Substitutions in a minibinder against a PspA/IM30 family protein

The target is a PspA/IM30 family protein from a Xanthomonadales bacterium.

Target sequence: MAWWNDILHLLREEAAHHGGQLAGTEQLRQAQRVLERTTRELDDARARAEAARRRMRRAQQDLEALAAGSQGQPSYAERLTDLARALTHESELVATFDAHIERLSAVHDRLDAQLRQLQRDLDMVDTAVGAAATSRAADEHERERRPAPKRSGKTGFRQQRTQAVMDTLEDLPKRRKRDDAQ

Starting binder sequence: SKEEIKKATITLVGEKSEPLRKQRKKVEKYLDKIASPDGDEDDIDDFLDFLEKNGISKNTLFVLRILLKFLIS

Modelled complex:
């Protein structure tokens, strides 16, 4: 999950600096590219599993045809054994790919859900930025009562929304860290 | 071709499990029961359970079930 920590770090930096547009940040683009790479790996694993299933079906059909077919062929028992070995091999490959697909699917679905939530949270921040800009224009028209809570009331709203996004991201399950964990 | 199916089964089992290679007569006894006129799917299940206890993998059991159905049909 090292790239997830990079996303969290980027969001904190943007909140601290100012609440600019988050949707175009390079770190969010990198997270999307990681998800796309994971999707391609999943599609590749599914394609390989399907190919192995096709070979398995053919091997099973050949085994069944031979077992039901004529006797008296030279090496009939050896041919049955060879087909059974091939079918066993393809069955083992299918099981291996299915286990890999299951693992990748769980990771992919979790990452996809978290990126969707992040996008929704960032859209809420963008709406809040627009509302703050409108409120600032209205405040300038109304005349100033006192310097805003000096702590940047409008910037504070952005920072509050950004912190809510960061809190949401930190609820993700822990992953292995980079090699400093060894 | 029932004898050839039995031979293929014995070969596959012996390749996958040394204990079962040493128990060839017991393997043959199970196969003869399955191939008998009153052999049925329960006899196949009994044999596969015996093989599983002796280290035969589920993938190999899957393939053997396909072959063994031709002993009862």
């Amino acid at each position: 999950m090292a790239w997830w920590n990079d996303i969290l770090h980027l969001l904190r930096e943007e909140a601290a600096h100012h609440g600019g547009q988050l949707a175009g940040t390079e770190q969010l683009r990198q997270a999307q590219r990681v998800l796309e790479r994971t999707t391609r790996e999943l599609d590749d694993a599914r394609a390989r599993a399907e190919a192995a299933r096709r070979r398995m079906r053919r091997a099973q059909q050949d085994l069944e045809a031979l077992a039901a077919g004529s006797q008296g062929q030279p090496s009939y028992a050896e041919r049955l054994t060879d087909l059974a070995r091939a079918l066993t091999h393809e069955s083992e490959l299918v099981a291996t790919f299915d286990a890999h697909i299951e693992r990748l699917s769980a990771v992919h679905d979790r990452l996809d859900a978290q990126l969707r939530q992040l996008q929704r949270d960032l859209d809420m921040v963008d709406t809040a930025v627009g509302a703050a800009a409108t409120s600032r224009a209205a405040d300038e028209h109304e005349r100033e009562r006192r310097p805003a809570p000096k702590r940047s009331g409008k910037t504070g709203f952005r920072q509050q929304r950004t912190q809510a996004v960061m809190d949401t991201l930190e609820d993700l399950p822990k992953r292995r860290k980079r090699d400093d964990a060894q | 071709s029932k004898e050839e199916i039995k031979k293929a089964t014995i070969t596959l089992v012996g390749e996958k499990s040394e204990p079962l290679r040493k128990q060839r007569k017991k393997v043959e006894k199970y196969l003869d029961k399955i191939a008998s006129p009153d052999g049925d799917e329960d006899d196949i299940d009994d044999f596969l359970d015996f093989l599983e206890k002796n280290g035969i993998s589920k993938n190999t059991l899957f393939v053997l079930r396909i072959l063994l159905k031709f002993l009862i049909s």

Every structure described here, and every gain, loss or lack of change in binding, was computed rather than measured.

The first candidate changed binder Lys7 to Ile and Val63 to Ile. Lys7 had rested against target Ala77, and Val63 against target Ala84, Leu87 and Thr88. Predicted binding was greatly diminished, and the binder could not be placed reliably. An extra carbon at position 63 may have crowded a snug site, but either substitution could have been responsible.

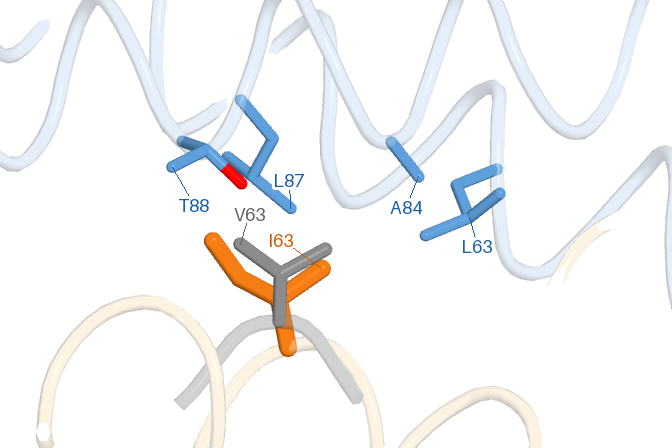
Binder Val63 to Ile near target Leu63, Ala84, Leu87 and Thr88, with the old side chain gray, the new one orange and target residues blue. These views use one predicted model apiece and draw its polar contacts as dashes; the description keeps to bonds found in a majority of the models.

The next candidate paired binder Ser1 to Ala with Leu67 to Gln. Ser1 had made a backbone hydrogen bond to target Gln71, and Leu67 had touched target Leu63. The computed verdict was much worse, with no dependable bound arrangement. Alanine keeps the backbone groups, so the polar glutamine in a hydrophobic contact was the likelier culprit.

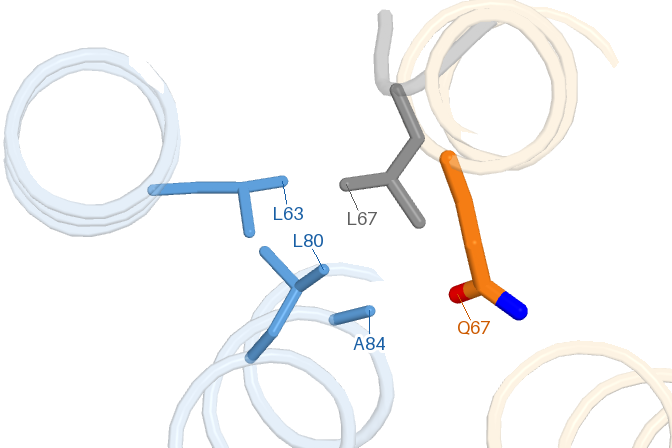
Binder Leu67 to Gln near target Leu63, Leu80 and Ala84.

Binder Ile5, which only grazed target Ala67 and Leu80, was changed to Gly. Modelled binding came out far weaker than for the running best, and the binder's position became uncertain. Such light contacts hardly explained the loss. Glycine favors helices poorly and may have loosened the binder's first helix.

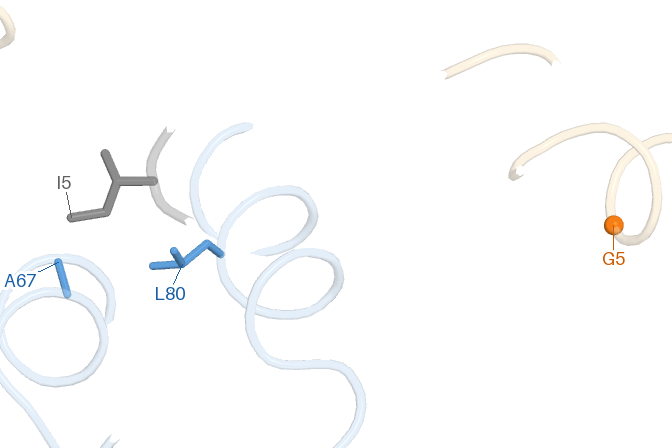
Binder Ile5 to Gly, overlaid on the earlier pose, near target Ala67 and Leu80.

Binder Glu4, lying against target Tyr76 and Ala77, was changed to Ile. Compared with the running best, this candidate showed a large loss of predicted affinity, and no convincing complex emerged. A side chain that branches close to the backbone and lacks a polar tip may have suited this spot badly.

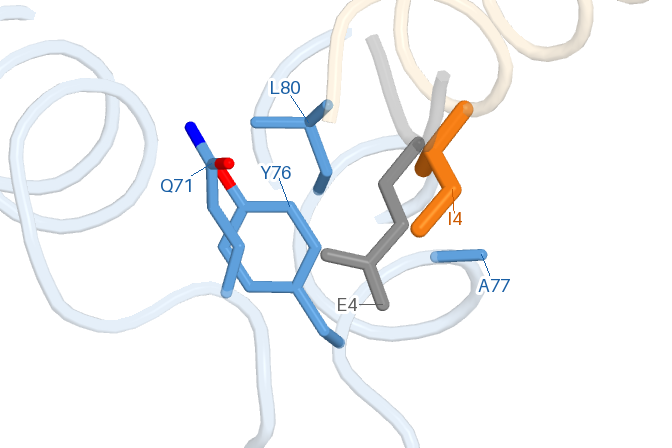
Binder Glu4 to Ile near target Gln71, Tyr76, Ala77 and Leu80.

Binder Glu4 to Ile was then combined with Thr60 to Glu, at a position that had just brushed target Thr88. Predicted binding fell sharply, again without a trustworthy pose. Ile4 alone had done as much, so this said little about Glu60 beyond its offering no rescue.

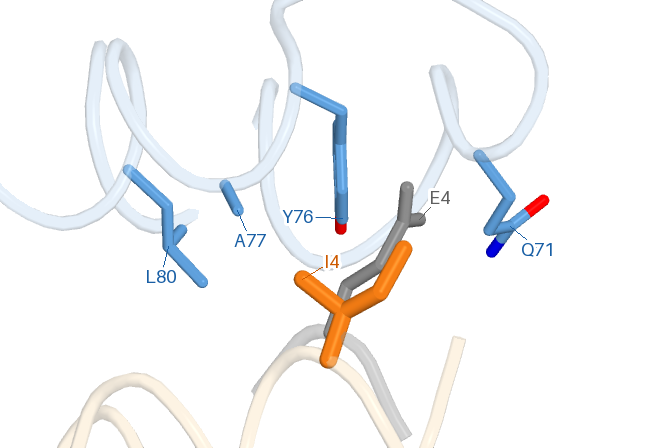
Binder Glu4 to Ile, from the paired substitution, near target Gln71, Tyr76, Ala77 and Leu80.

Binder Phe62, which lay against target Met56 and Leu87, was changed to Leu. The prediction was plainly worse. Leu62 kept no consistent contact with the target, suggesting that hydrophobicity was not enough and that the ring's reach was needed to meet both residues.

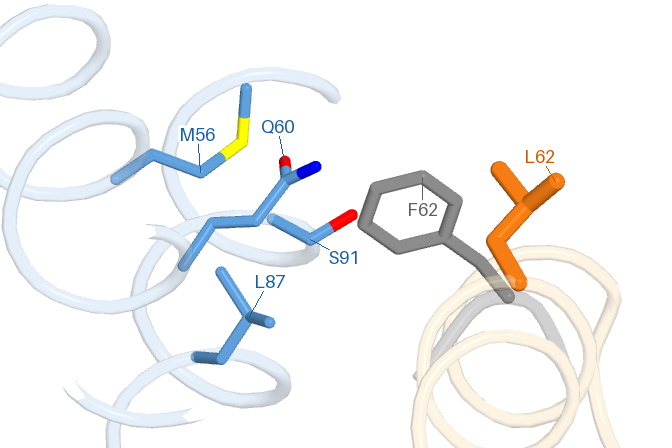
Binder Phe62 to Leu near target Met56, Gln60, Leu87 and Ser91.

Binder Ala8, in contact with target Leu80, was changed to Val. Modelled binding came out far stronger than for the running best. Val8 kept Leu80 and also reached target Ala77 and Thr81, so its added methyl groups probably filled space that alanine had left empty. This candidate became the running best, and Val8 was carried forward.

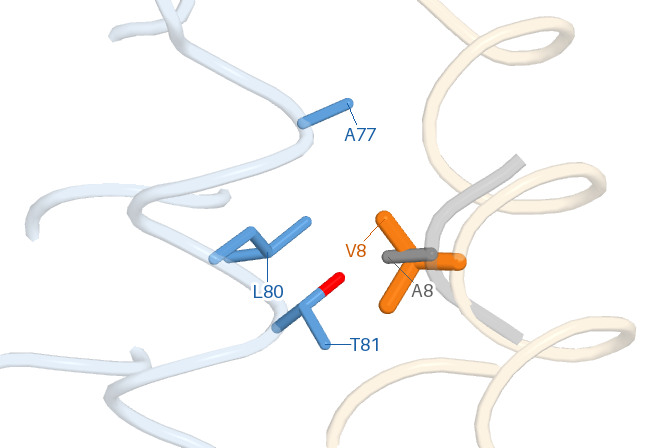
Binder Ala8 to Val near target Ala77, Leu80 and Thr81.

The next candidate joined binder Leu67 to Gln with Phe70 to Trp. In the running best, Leu67 touched target Leu63 and Leu80, while Phe70 lay across target Glu64, Ala67 and Ala68. Predicted affinity dropped steeply, and the binder found no reliable placement. Gln67 had also featured in an earlier large loss, so the bulkier Trp70 could not be judged separately.

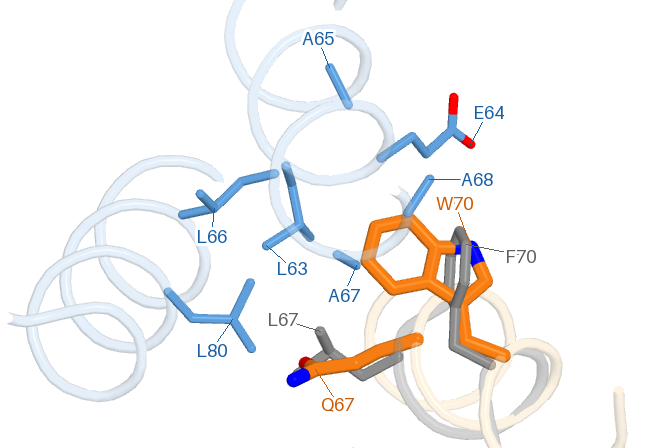
Binder Phe70 to Trp and Leu67 to Gln, overlaid on the earlier pose, near target Leu63, Glu64, Ala67, Ala68 and Leu80.

Binder Leu12, which sat against target Ala84 in the running best, was changed to Asn. Computed binding was greatly diminished, leaving the pose in doubt. Alanine offers only a methyl group, which a shorter, polar amide would probably cover less well than leucine.

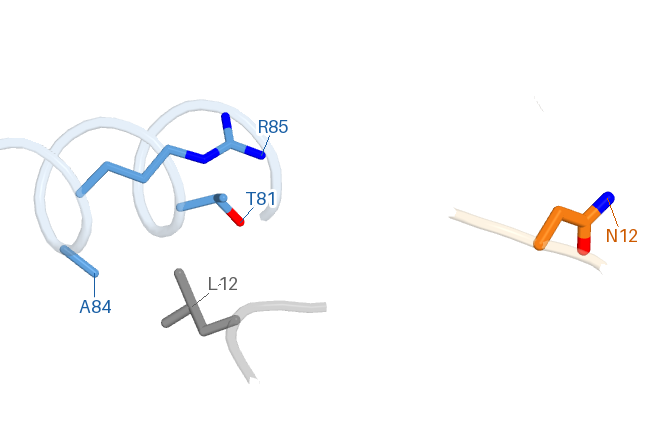
Binder Leu12 to Asn, overlaid on the earlier pose, near target Thr81, Ala84 and Arg85.

Binder Glu15, which formed a salt bridge with target Arg85, was changed to Gln. The predicted result was much worse. Gln15 still hydrogen-bonded to Arg85, and the two side chains are nearly the same size, so the missing negative charge was the likely cause.

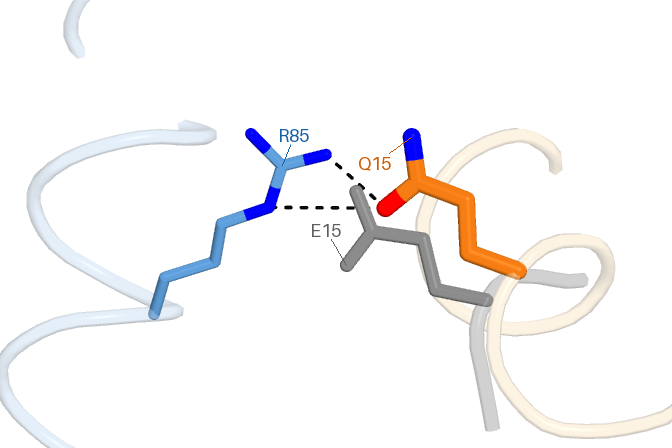
Binder Glu15 to Gln beside target Arg85.

Binder Glu15 to Asp came next, together with Leu67 to Trp, altering the partner of target Arg85 and the side chain against target Leu63 and Leu80. Modelled binding came out far weaker than for the running best, with no credible docked arrangement. Aspartate keeps the charge but may have fallen short, while tryptophan may have been too large. The two effects could not be separated.

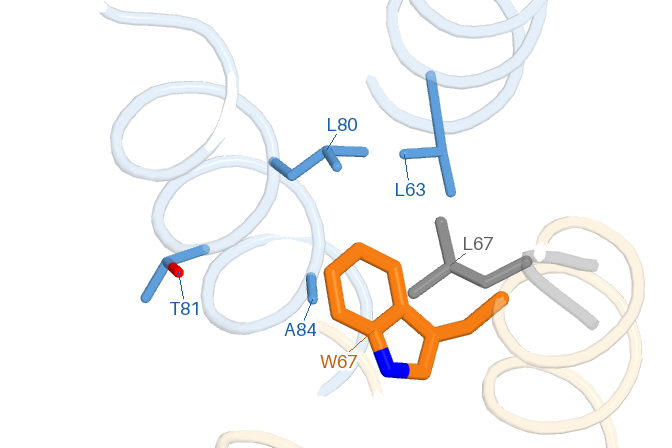
Binder Leu67 to Trp near target Leu63, Leu80, Thr81 and Ala84.

Another candidate changed binder Asn59 to His and Thr60 to Leu. Asn59 had hydrogen-bonded to target Ser91 and nestled against it and Glu92, while Thr60 skimmed target Thr88. Compared with the running best, it showed a clear gain in predicted affinity. Both new residues kept the same contacts, which therefore did not explain the gain. Histidine's broader face or leucine's preference for helices may have helped, but neither was tested alone. Both joined Val8 in the new running best.

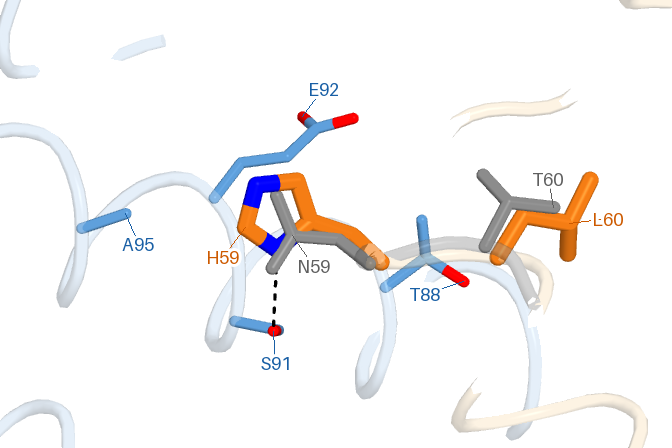
Binder Asn59 to His and Thr60 to Leu near target Thr88, Ser91, Glu92 and Ala95.

Binder Leu12, still against target Ala84, was changed to Arg. Predicted binding fell heavily, and no pose could be trusted. As with asparagine, a polar group had replaced a hydrophobic contact, and this one may also have been repelled by target Arg85.

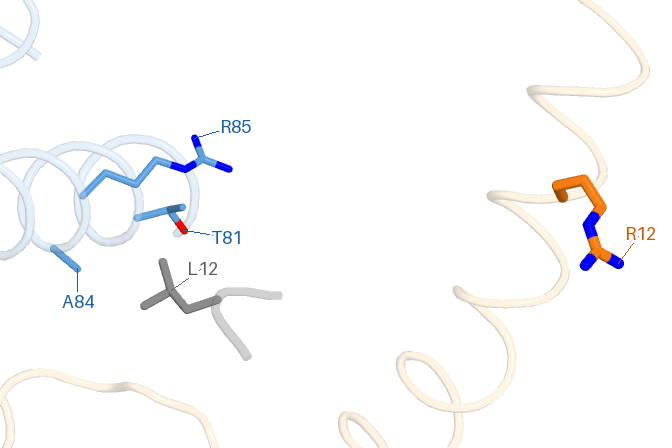
Binder Leu12 to Arg, overlaid on the earlier pose, near target Thr81, Ala84 and Arg85.

Binder Glu4, which by then touched only target Tyr76, was changed to Tyr. The computed verdict was essentially no difference. Tyr4 met target Gln71, Tyr76 and Ala77, but binder Leu67 lost its contact with target Leu80, and the changes may have cancelled. Unlike isoleucine, tyrosine shares glutamate's reach and polar tip, which could explain why it was tolerated. The running best kept Glu4.

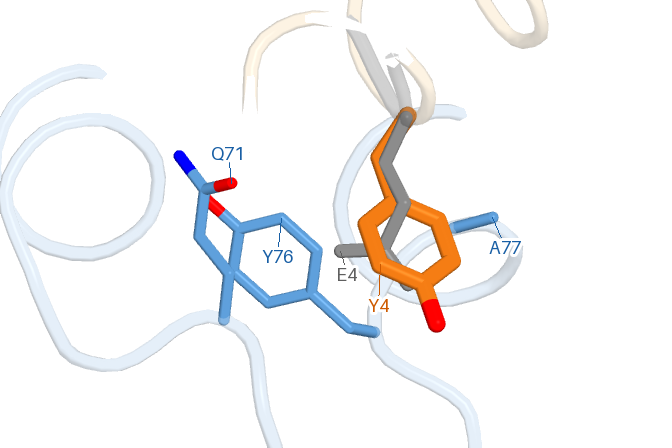
Binder Glu4 to Tyr near target Gln71, Tyr76 and Ala77.

Binder Glu4 to Phe was paired with Glu15 to Gln, changing the residues that met target Tyr76 and Arg85. Modelled binding came out far weaker than for the running best, and the complex was poorly defined. Gln15 had been costly by itself, so this did not show whether position 4 needed a polar tip.

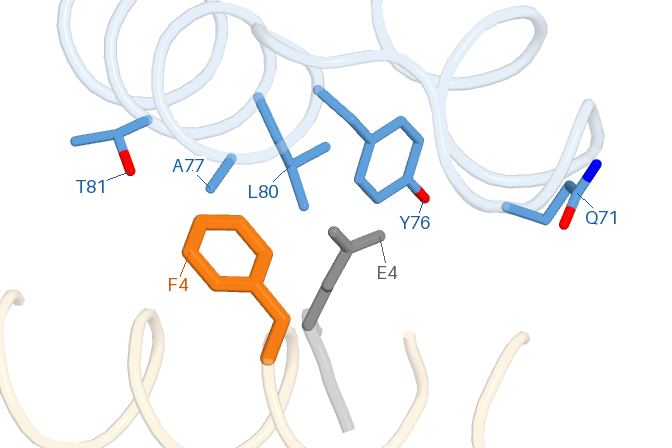
Binder Glu4 to Phe near target Gln71, Tyr76, Ala77, Leu80 and Thr81.

A further candidate changed binder Leu12 to Val and Leu60 to Ile. Leu12 had covered target Ala84, and Leu60 had lightly touched target Thr88. It showed a large loss of predicted affinity against the running best. Ile60 kept its light touch, whereas Val12 held no lasting target contact. Valine was probably too short, although Ile60 may have contributed to the loss.

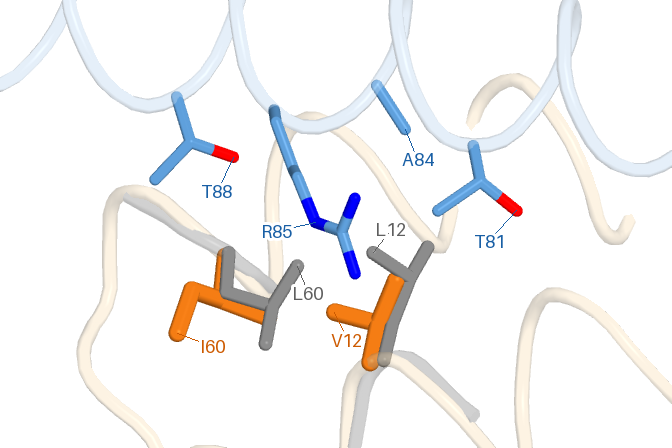
Binder Leu12 to Val and Leu60 to Ile near target Thr81, Ala84, Arg85 and Thr88.

The best design overall carried Ala8 to Val, Asn59 to His and Thr60 to Leu. It was predicted to bind far better than the starting binder, with a confidently modelled interface.

Final binder sequence: SKEEIKKVTITLVGEKSEPLRKQRKKVEKYLDKIASPDGDEDDIDDFLDFLEKNGISKHLLFVLRILLKFLIS

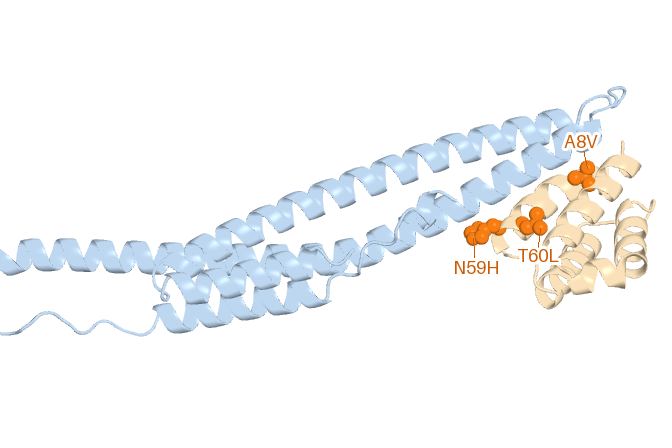
The whole final complex, with the target pale blue, the binder pale orange and side chains that differ from the start as orange spheres.

For this target, the predictions favor closely fitted hydrophobic side chains on the binder's first and fourth helices, supported by a few polar contacts. On the first helix, they favor Val8 against target Ala77, Leu80 and Thr81, Leu12 over target Ala84, and the negative charge of Glu15 at target Arg85. Binder position 4, beside target Tyr76, accepted Glu or Tyr.

On the fourth helix, they favor aromatic Phe62 against target Met56 and Leu87, and the pairing of His59 with Leu60 near target Thr88, Ser91 and Glu92. Binder Val63, Ile66, Leu67 and Phe70 completed the hydrophobic face, covering target residues from Gln60 to Ala68 and from Leu80 to Thr88, though none was varied alone.

The predictions argue against Ile at binder position 4, Gly at 5, polar residues at 12, a neutral amide at 15 and the smaller Leu at 62. Shortening Leu12 or making Leu67 polar or bulky also looked unfavorable, but only in paired substitutions.